# Shaping a minibinder against an MmcQ/YjbR family protein

The target is an MmcQ/YjbR family DNA-binding protein from Hyphomicrobiales. The site is largely helical, with one stretch running from Met72 to Glu80 and another from Asp107 to Arg117. It offers hydrophobic side chains, the hydroxyls of Ser73 and Tyr111, and several acidic residues.

Target sequence: MDRAAFDALCDSLPATFMVVQWGDAHVWKVGDQTAKGKNKVFAMSTFWLGKDGGPDDPKNGQHGIVLKVAPMSFELLTQEAGIAQAPYMAKGQWIRVVEDNPLSDEDLSAYIREAHRIMAGGLTKKLQAELGLTDWVAGTA

Starting binder: MSEEERETLRRLYRDLAGMPDPGLARREVARARRLLRRTGRSDPEFEALFDRLERVVDARIAAAQ

A model of the two together, with the target as the first chain:
């Protein structure tokens, strides 16, 4: 999945917005973009693995998708070639998926939708209702 | 199998059986089964638990159609 397809998928999800951070990362968030502390990162597209994305990082230039996963998904996916714990997201279950990985674009799309659901579930119940996310988070939408 | 292995399988069963996207759950069950076979730890008890988990997830997929 390239960046354009990733951005289109994230943009299609409810209550999302993107910011460019850490140089060139497309950081996708779910929540209220106008209020501090009322949104959460669920996925991002990056071309770097280094701390600051500097030119000396030997893995710069390789596209990676970083996303939140459920704990069991983390244990299973990190066993696959091209999928590892995200290097700067040590707390929680964040993975980085590189271009040469065993997931189809359909599977990766399903995981990105789950990342969005997980992080939307971390918003307050009041905010979920205000943004129309309640049924989505419950898995009934 | 050991009691620790049983507890790990109970946790795996609960997490995958309750996953909101049952189509994705089905693919993760297949992934978990491949991992178990690759590590040489598969036995009839593990395979029976995975067979039951597949049936639960497949029933959820059918109910969602």
């Amino acid at each position: 999945m390239d960046r354009a397809a990733f951005d289109a998928l994230c943009d299609s999800l409810p209550a999302t917005f993107m910011v460019v951070q850490w140089g060139d990362a497309h950081v996708w968030k779910v929540g209220d973009q106008t209020a501090k502390g009322k949104n959460k990162v669920f996925a991002m597209s990056t071309f770097w693995l280094g701390k600051d994305g500097g030119p000396d990082d030997p893995k710069n230039g390789q596209h990676g998708i970083v996303l939140k996963v459920a704990p069991m998904s983390f244990e299973l996916l990190t066993q696959e070639a091209g999928i590892a714990q995200a290097p700067y997201m040590a707390k929680g279950q964040w993975i980085r998926v590189v271009e040469d990985n065993p997931l189809s674009d359909e599977d990766l799309s399903a995981y990105i939708r789950e990342a969005h659901r997980i992080m939307a579930g971390g918003l307050t119940k009041k905010l979920q209702a205000e943004l129309g996310l309640t049924d989505w988070v419950a898995g009934t939408a | 199998m050991s009691e620790e292995e049983r507890e790990t399988l109970r946790r795996l069963y609960r997490d995958l059986a309750g996953m909101p996207d049952p189509g994705l759950a089905r693919r993760e069950v297949a992934r978990a089964r491949r991992l178990l076979r690759r590590t040489g730890r598969s036995d009839p008890e593990f395979e029976a638990l995975f067979d039951r988990l597949e049936r639960v997830v497949d029933a959820r997929i059918a109910a969602a159609q």

The binder is a 65-residue helical miniprotein. Its first helix lies against the target's Met72, a loop passes the target's Arg117, and its second helix runs across the site. All structures and binding outcomes here are computational predictions, and none has been measured. Each mutant is compared with the parent sequence, meaning the best design up to that point.

## The binder's second helix and its neighbors

The binder with Arg11Asn and Arg27Phe is predicted to bind far less avidly than the parent sequence. In the parent, Arg11 on helix 1 only grazes the target's Met72, while Arg27 on helix 2 forms a salt bridge with the target's Asp107. The mutant has no reliable docking position. Losing positive charge near an acidic surface may matter, but the two mutations cannot be separated here.

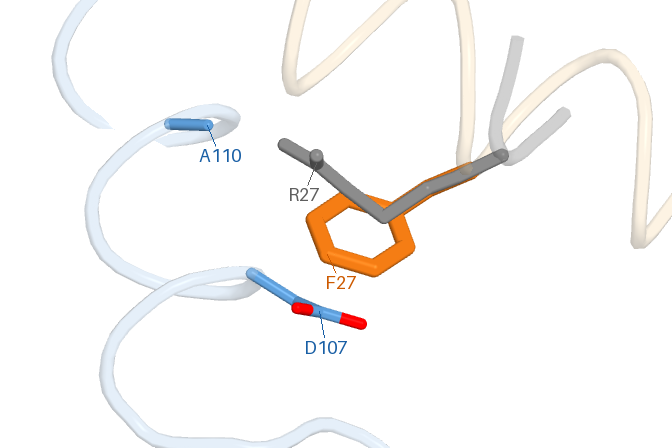
Arg27Phe near the target's Asp107 and Ala110, with the old side chain in gray, the new one in orange and target residues in blue. Each close-up shows one of several predicted models, with close polar atoms joined by dashes; a bond that most other predictions lack is treated as absent in the text.

For Glu28His, the prediction is a large setback. The binder's Glu28 hydrogen-bonds to the target's Ser73 and Tyr111 and rests against Leu76. A carboxylate is well suited to accepting bonds from hydroxyls, and a histidine ring probably cannot match its geometry. The model finds no convincing complex.

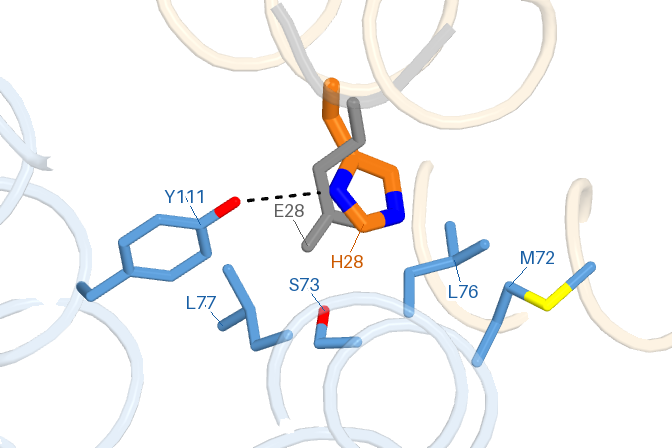
Glu28His with the target's Met72, Ser73, Leu76, Leu77 and Tyr111.

In the Leu24Phe and Arg31Gln mutant, predicted binding is roughly preserved. The binder, however, docks differently. Position 24 leaves the target's Ala110, Tyr111 and Glu114 for Ala70 and Ile118. Arg31 lies against the target's Leu76 and Leu77 and pairs with Glu80, whereas Gln31 touches Tyr111 and hydrogen-bonds to the backbone of Ala110. The new arrangement offers no advantage, so the parent stays.

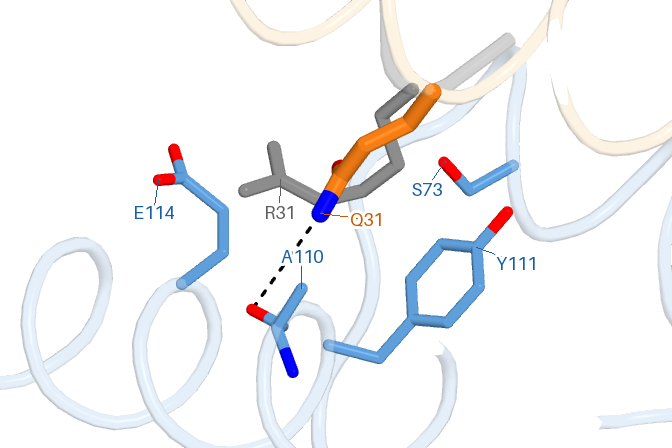
Arg31Gln, with the old binder laid onto the new pose, near the target's Ser73, Ala110, Tyr111 and Glu114.

With Asp15Ala and Glu28Gly, the binder should hold the target much more weakly. Asp15 on helix 1 normally touches the target's Met72. Glycine at 28 has no side chain to reach the target's hydroxyls and tends to loosen a helix. That could explain why no dependable complex emerges, though Asp15Ala may contribute.

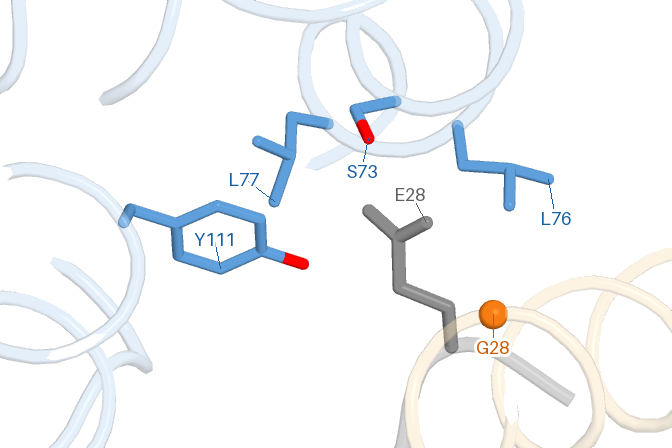
Glu28Gly, laid onto the earlier design's pose, with the target's Ser73, Leu76, Leu77 and Tyr111.

## The Met72 edge and the binder's periphery

Arg11Asp comes out as a major predicted setback. The binder no longer settles on the target, although Arg11 has only a glancing contact with the target's Met72. So small a contact explains little. A likelier reason is that this acidic site favors a positive charge here, which both aspartate and the earlier asparagine lack.

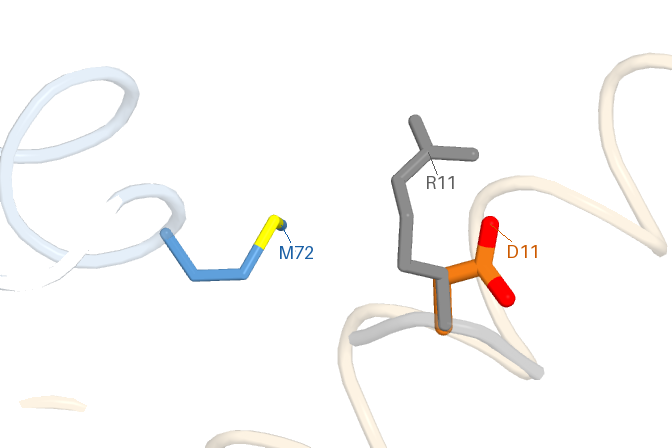
Arg11Asp beside the target's Met72.

Phe46Ser strengthens the predicted interaction. Position 46 is on the binder's third helix, and neither side chain makes a steady contact with the target. The interface change is that the binder's Asp15 eases away from the target's Met72. The contacts do not explain the gain, which may be an indirect effect on the binder's fold. Ser46 joins the parent sequence.

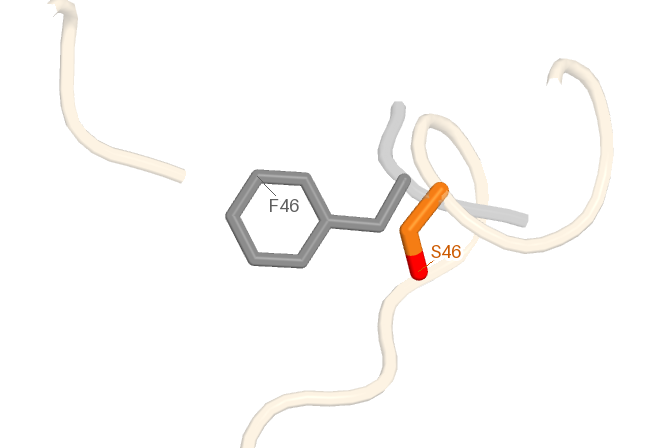
Phe46Ser, with no target residue close enough to be drawn.

The Asp15Val mutant is expected to bind far less avidly than this new parent. Asp15 now just brushes the target's Met72, yet with valine there the binder has no well-defined placement. A hydrophobic neighbor might seem to suit methionine, but valine's branched side chain is often awkward in a helix, and aspartate's charge may also have a role.

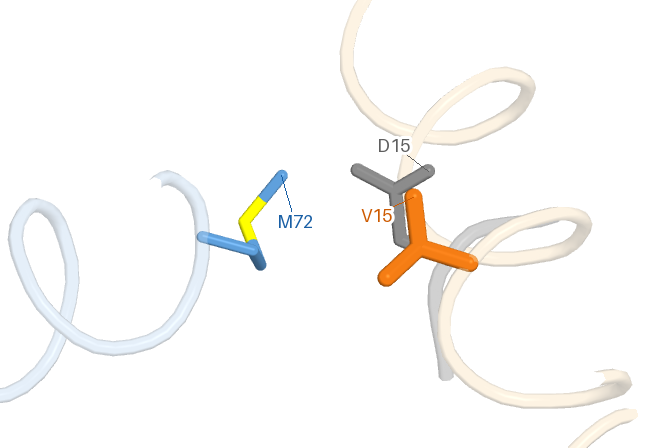
Asp15Val, laid onto the earlier design's pose, beside the target's Met72.

Together, Met19Gln and Pro44Ala amount to a large predicted setback. The binder's Met19, in the loop, lightly touches the target's Ser73, and Pro44 on helix 3 has no lasting target contact. The mutant cannot be placed with confidence, a result these sparse contacts leave unexplained.

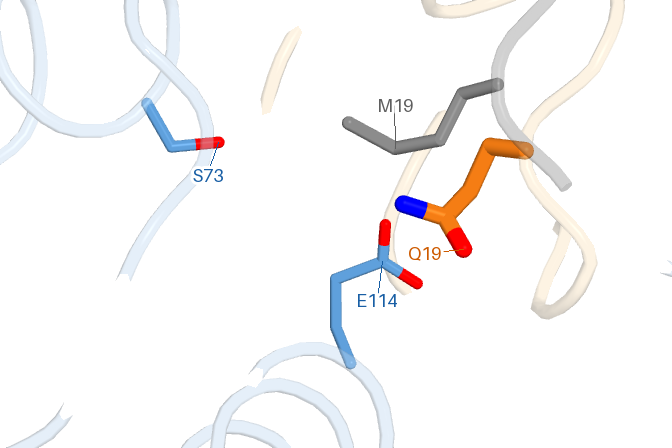
Met19Gln near the target's Ser73 and Glu114.

## Across the site, from Ser73 to Asp107

With Glu28Asp, the modeled interaction is weakened. Aspartate keeps the hydrogen bonds to the target's Ser73 and Tyr111 and the contact with Leu76. The binder even adds contacts, from Asp15 to the target's Met72, Arg27 to Ala110 and Leu35 to Leu76. The shorter side chain may draw the helix into a less comfortable position, so additional contacts need not mean a better fit.

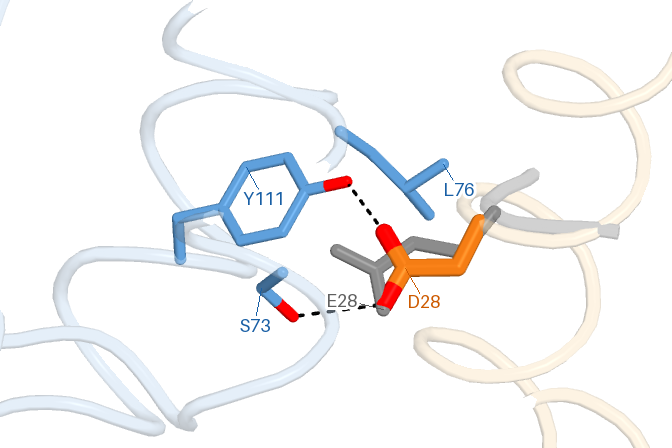
Glu28Asp with the target's Ser73, Leu76 and Tyr111.

A binder carrying Asp15Val and Pro20Val should bind much less tightly. Pro20 stiffens the binder's loop and rests against the target's Arg117, while Asp15 skims Met72. No credible docking remains. Since Asp15Val does this by itself, the mutant says little about the proline.

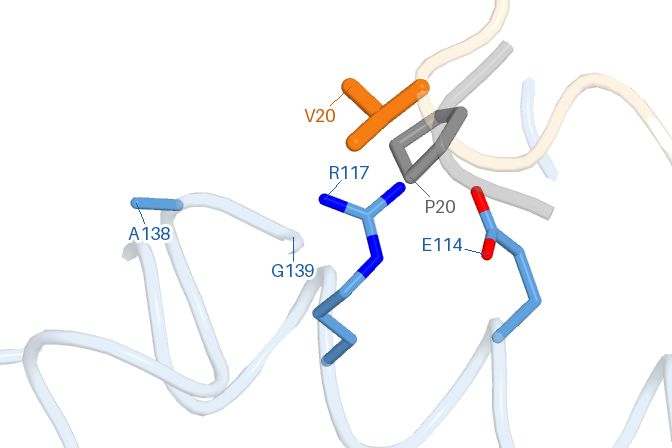
Pro20Val near the target's Glu114, Arg117, Ala138 and Gly139.

The forecast for Leu12Lys with Arg27Gln is a severe setback. Lysine puts a charge where the binder's Leu12 makes a hydrophobic contact with the target's Met72, and glutamine gives up the salt bridge to Asp107. Either could be why the predicted complex becomes unreliable.

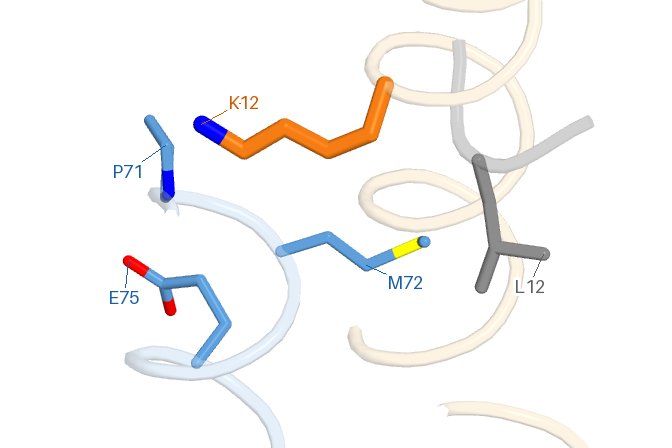
Leu12Lys near the target's Pro71, Met72 and Glu75.

In the Glu28Arg and Arg31Gln mutant, predicted binding is greatly weakened. Arginine at 28 is a bulky hydrogen-bond donor where the target's Ser73 and Tyr111 appear to want an acceptor. Glutamine at 31 cannot form the salt bridge to the target's Glu80. The binder finds no clear resting place, and neither mutation can be singled out.

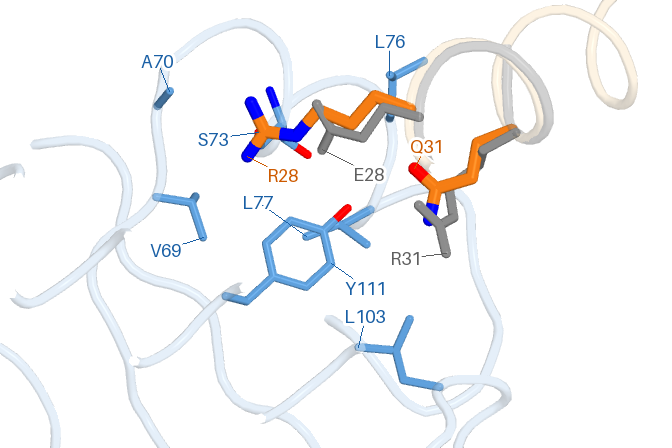
Glu28Arg and Arg31Gln, laid onto the earlier design's pose, among target residues including Ser73, Leu76, Leu77 and Tyr111.

With Leu12Ile and Arg27Ser, the binder is predicted to bind far more avidly. Ile12 keeps the hydrophobic contact with the target's Met72, and the binder's Asp15 and Leu16 now settle against that methionine too. Ser27 replaces the salt bridge to the target's Asp107 with a hydrogen bond. The binder's Leu24 leaves the target's Glu114, and its Asp21 comes close to that like charge. The helices may seat better overall, though this mutant cannot divide the credit. Both mutations are carried forward.

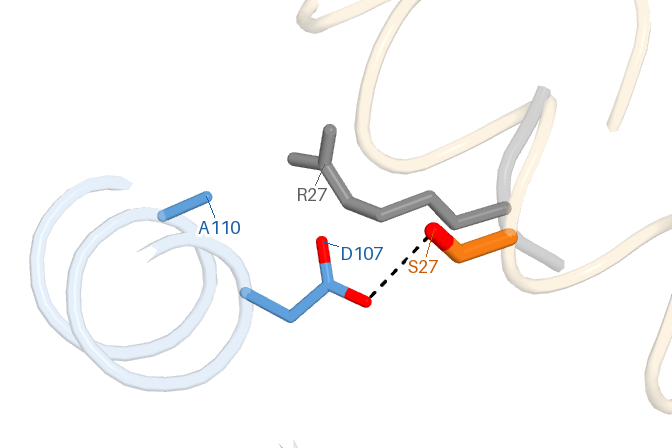
Arg27Ser with the target's Asp107 and Ala110.

## Around the target's Met72 and Tyr111

On this updated parent, Asp15Val is a large predicted setback. This time the binder docks, and valine touches the target's Met72 as aspartate does, but the binder's Leu16 loses its contact there. Valine may disturb how the end of helix 1 sits against the methionine.

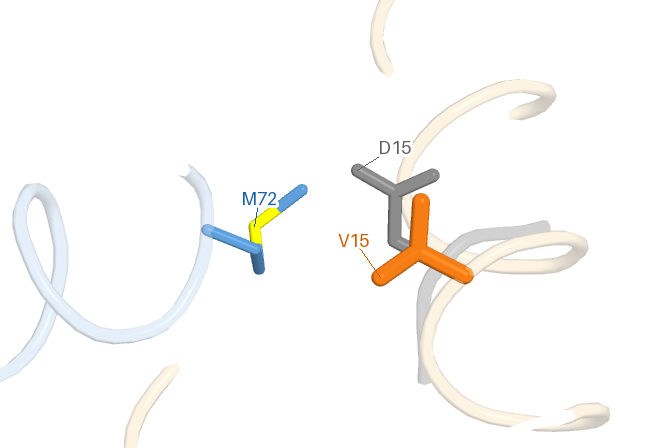
Asp15Val against the target's Met72.

Glu28Asp sharply weakens the computed interaction with this parent. The bonds to the target's Ser73 and Tyr111 again survive, while the binder's Leu24 shifts from the target's Asp107 to Glu114 and its Asp21 moves away from Glu114. That shift suggests glutamate's length helps position the whole helix.

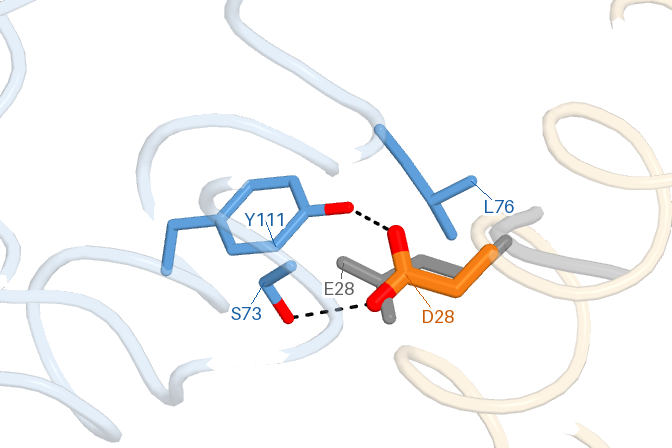
Glu28Asp among the target's Ser73, Leu76 and Tyr111.

The binder with Met19Gln alone should bind far less avidly. Met19 makes only faint contact with the target's Ser73 and Tyr111, yet the mutant has no trustworthy docking position. The hydrophobic methionine may support the binder's loop in a way polar glutamine cannot, which would also fit the earlier double mutant.

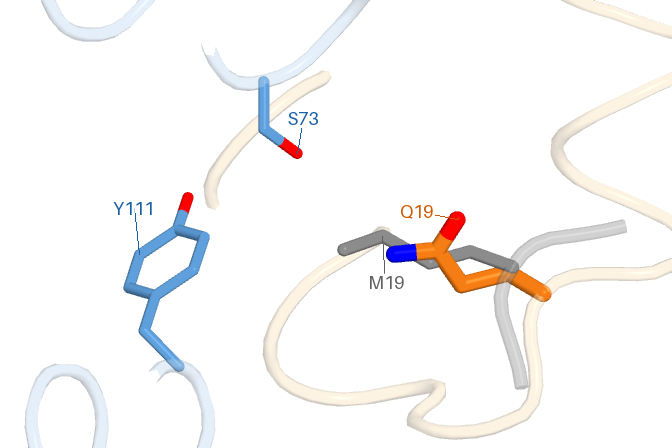
Met19Gln, laid onto the earlier design's pose, near the target's Ser73 and Tyr111.

## The polar rims of the site

For Leu35Gln, the prediction is an improvement. Leu35, toward the end of the binder's second helix, simply leans on the target's Gln79. Glutamine keeps that contact, adds one with Leu76, and hydrogen-bonds to Gln79, Glu80 and the backbone of Leu76. An amide can both donate and accept hydrogen bonds, which likely suits this polar rim. Gln35 enters the parent sequence.

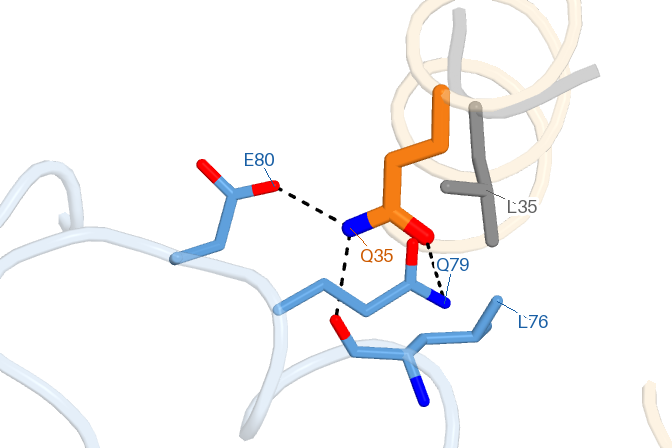
Leu35Gln with the target's Leu76, Gln79 and Glu80.

In the Ser27Arg mutant, which restores the original residue, the modeled interaction is weakened. Arginine trades serine's hydrogen bond for salt bridges to the target's Glu106 and Asp107, but the binder's Leu24 loses contact with Asp107. A small side chain may let the helix sit more snugly. This suggests that Ser27 supplies at least part of the gain seen alongside Ile12.

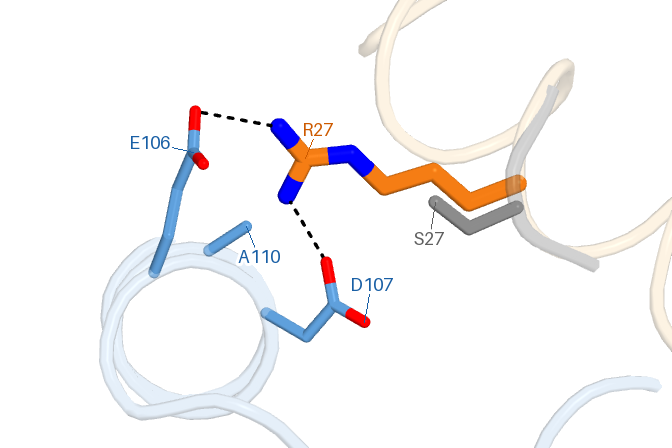
Ser27Arg with the target's Glu106, Asp107 and Ala110.

With Pro20Val and Ser27Arg, the binder is expected to bind much less avidly. Val20 still touches the target's Arg117 and adds a backbone hydrogen bond to Glu114, while Arg27 pairs with Asp107. Farther off, the binder's Arg11 loses the target's Met72, and Arg31 loses Leu76. The drop exceeds that of Ser27Arg alone, so proline's rigidity probably helps hold the binder in place.

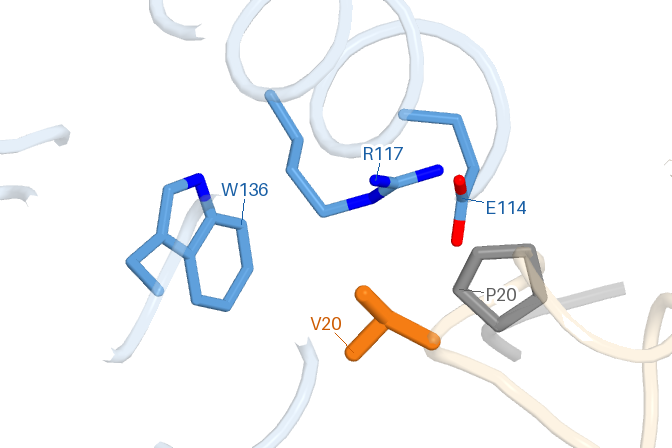
Pro20Val near the target's Glu114, Arg117 and Trp136.

## What this target wants from a binder

The best design carries Leu12Ile, Arg27Ser, Leu35Gln and Phe46Ser. It has a confidently modeled interface and is predicted to bind far better than the starting binder.

Final binder: MSEEERETLRRIYRDLAGMPDPGLARSEVARARRQLRRTGRSDPESEALFDRLERVVDARIAAAQ

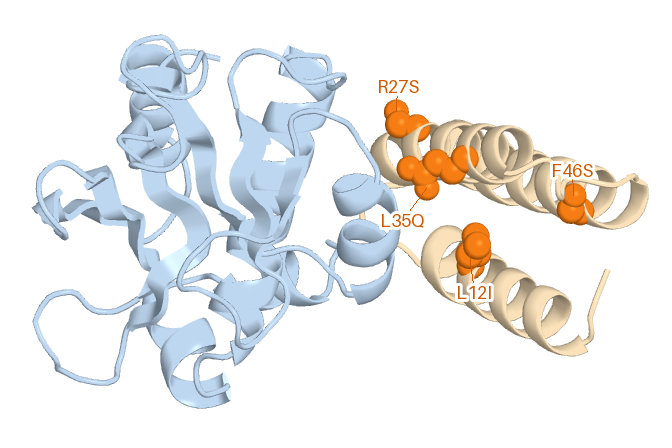
The whole final complex, with the target in pale blue, the binder in pale orange and side chains that differ from the start as orange spheres.

At the center, the predictions favor glutamate at binder position 28, reaching the target's Ser73 and Tyr111. Even aspartate falls short. Hydrophobic side chains surround it: Ile12 and Leu16 on the target's Met72, Leu24 on Ala110 and Tyr111, and Ala32 on Leu76.

At the rims, they favor a small serine at 27 facing the target's Asp107 and a glutamine at 35 facing Gln79 and Glu80. In the final model, the binder's Arg11 pairs with the target's Glu75, while Arg31 and Arg38 pair with Glu80. Away from the interface, serine is preferred to phenylalanine at 46, for reasons that remain unclear.

The predictions argue against aspartate at 11, valine at 15, glutamine at 19 and probably valine at 20, even though these binder positions make only modest contacts. They also discourage trading Ser27 for an arginine: here a compact hydrogen bond is predicted to serve better than added salt bridges.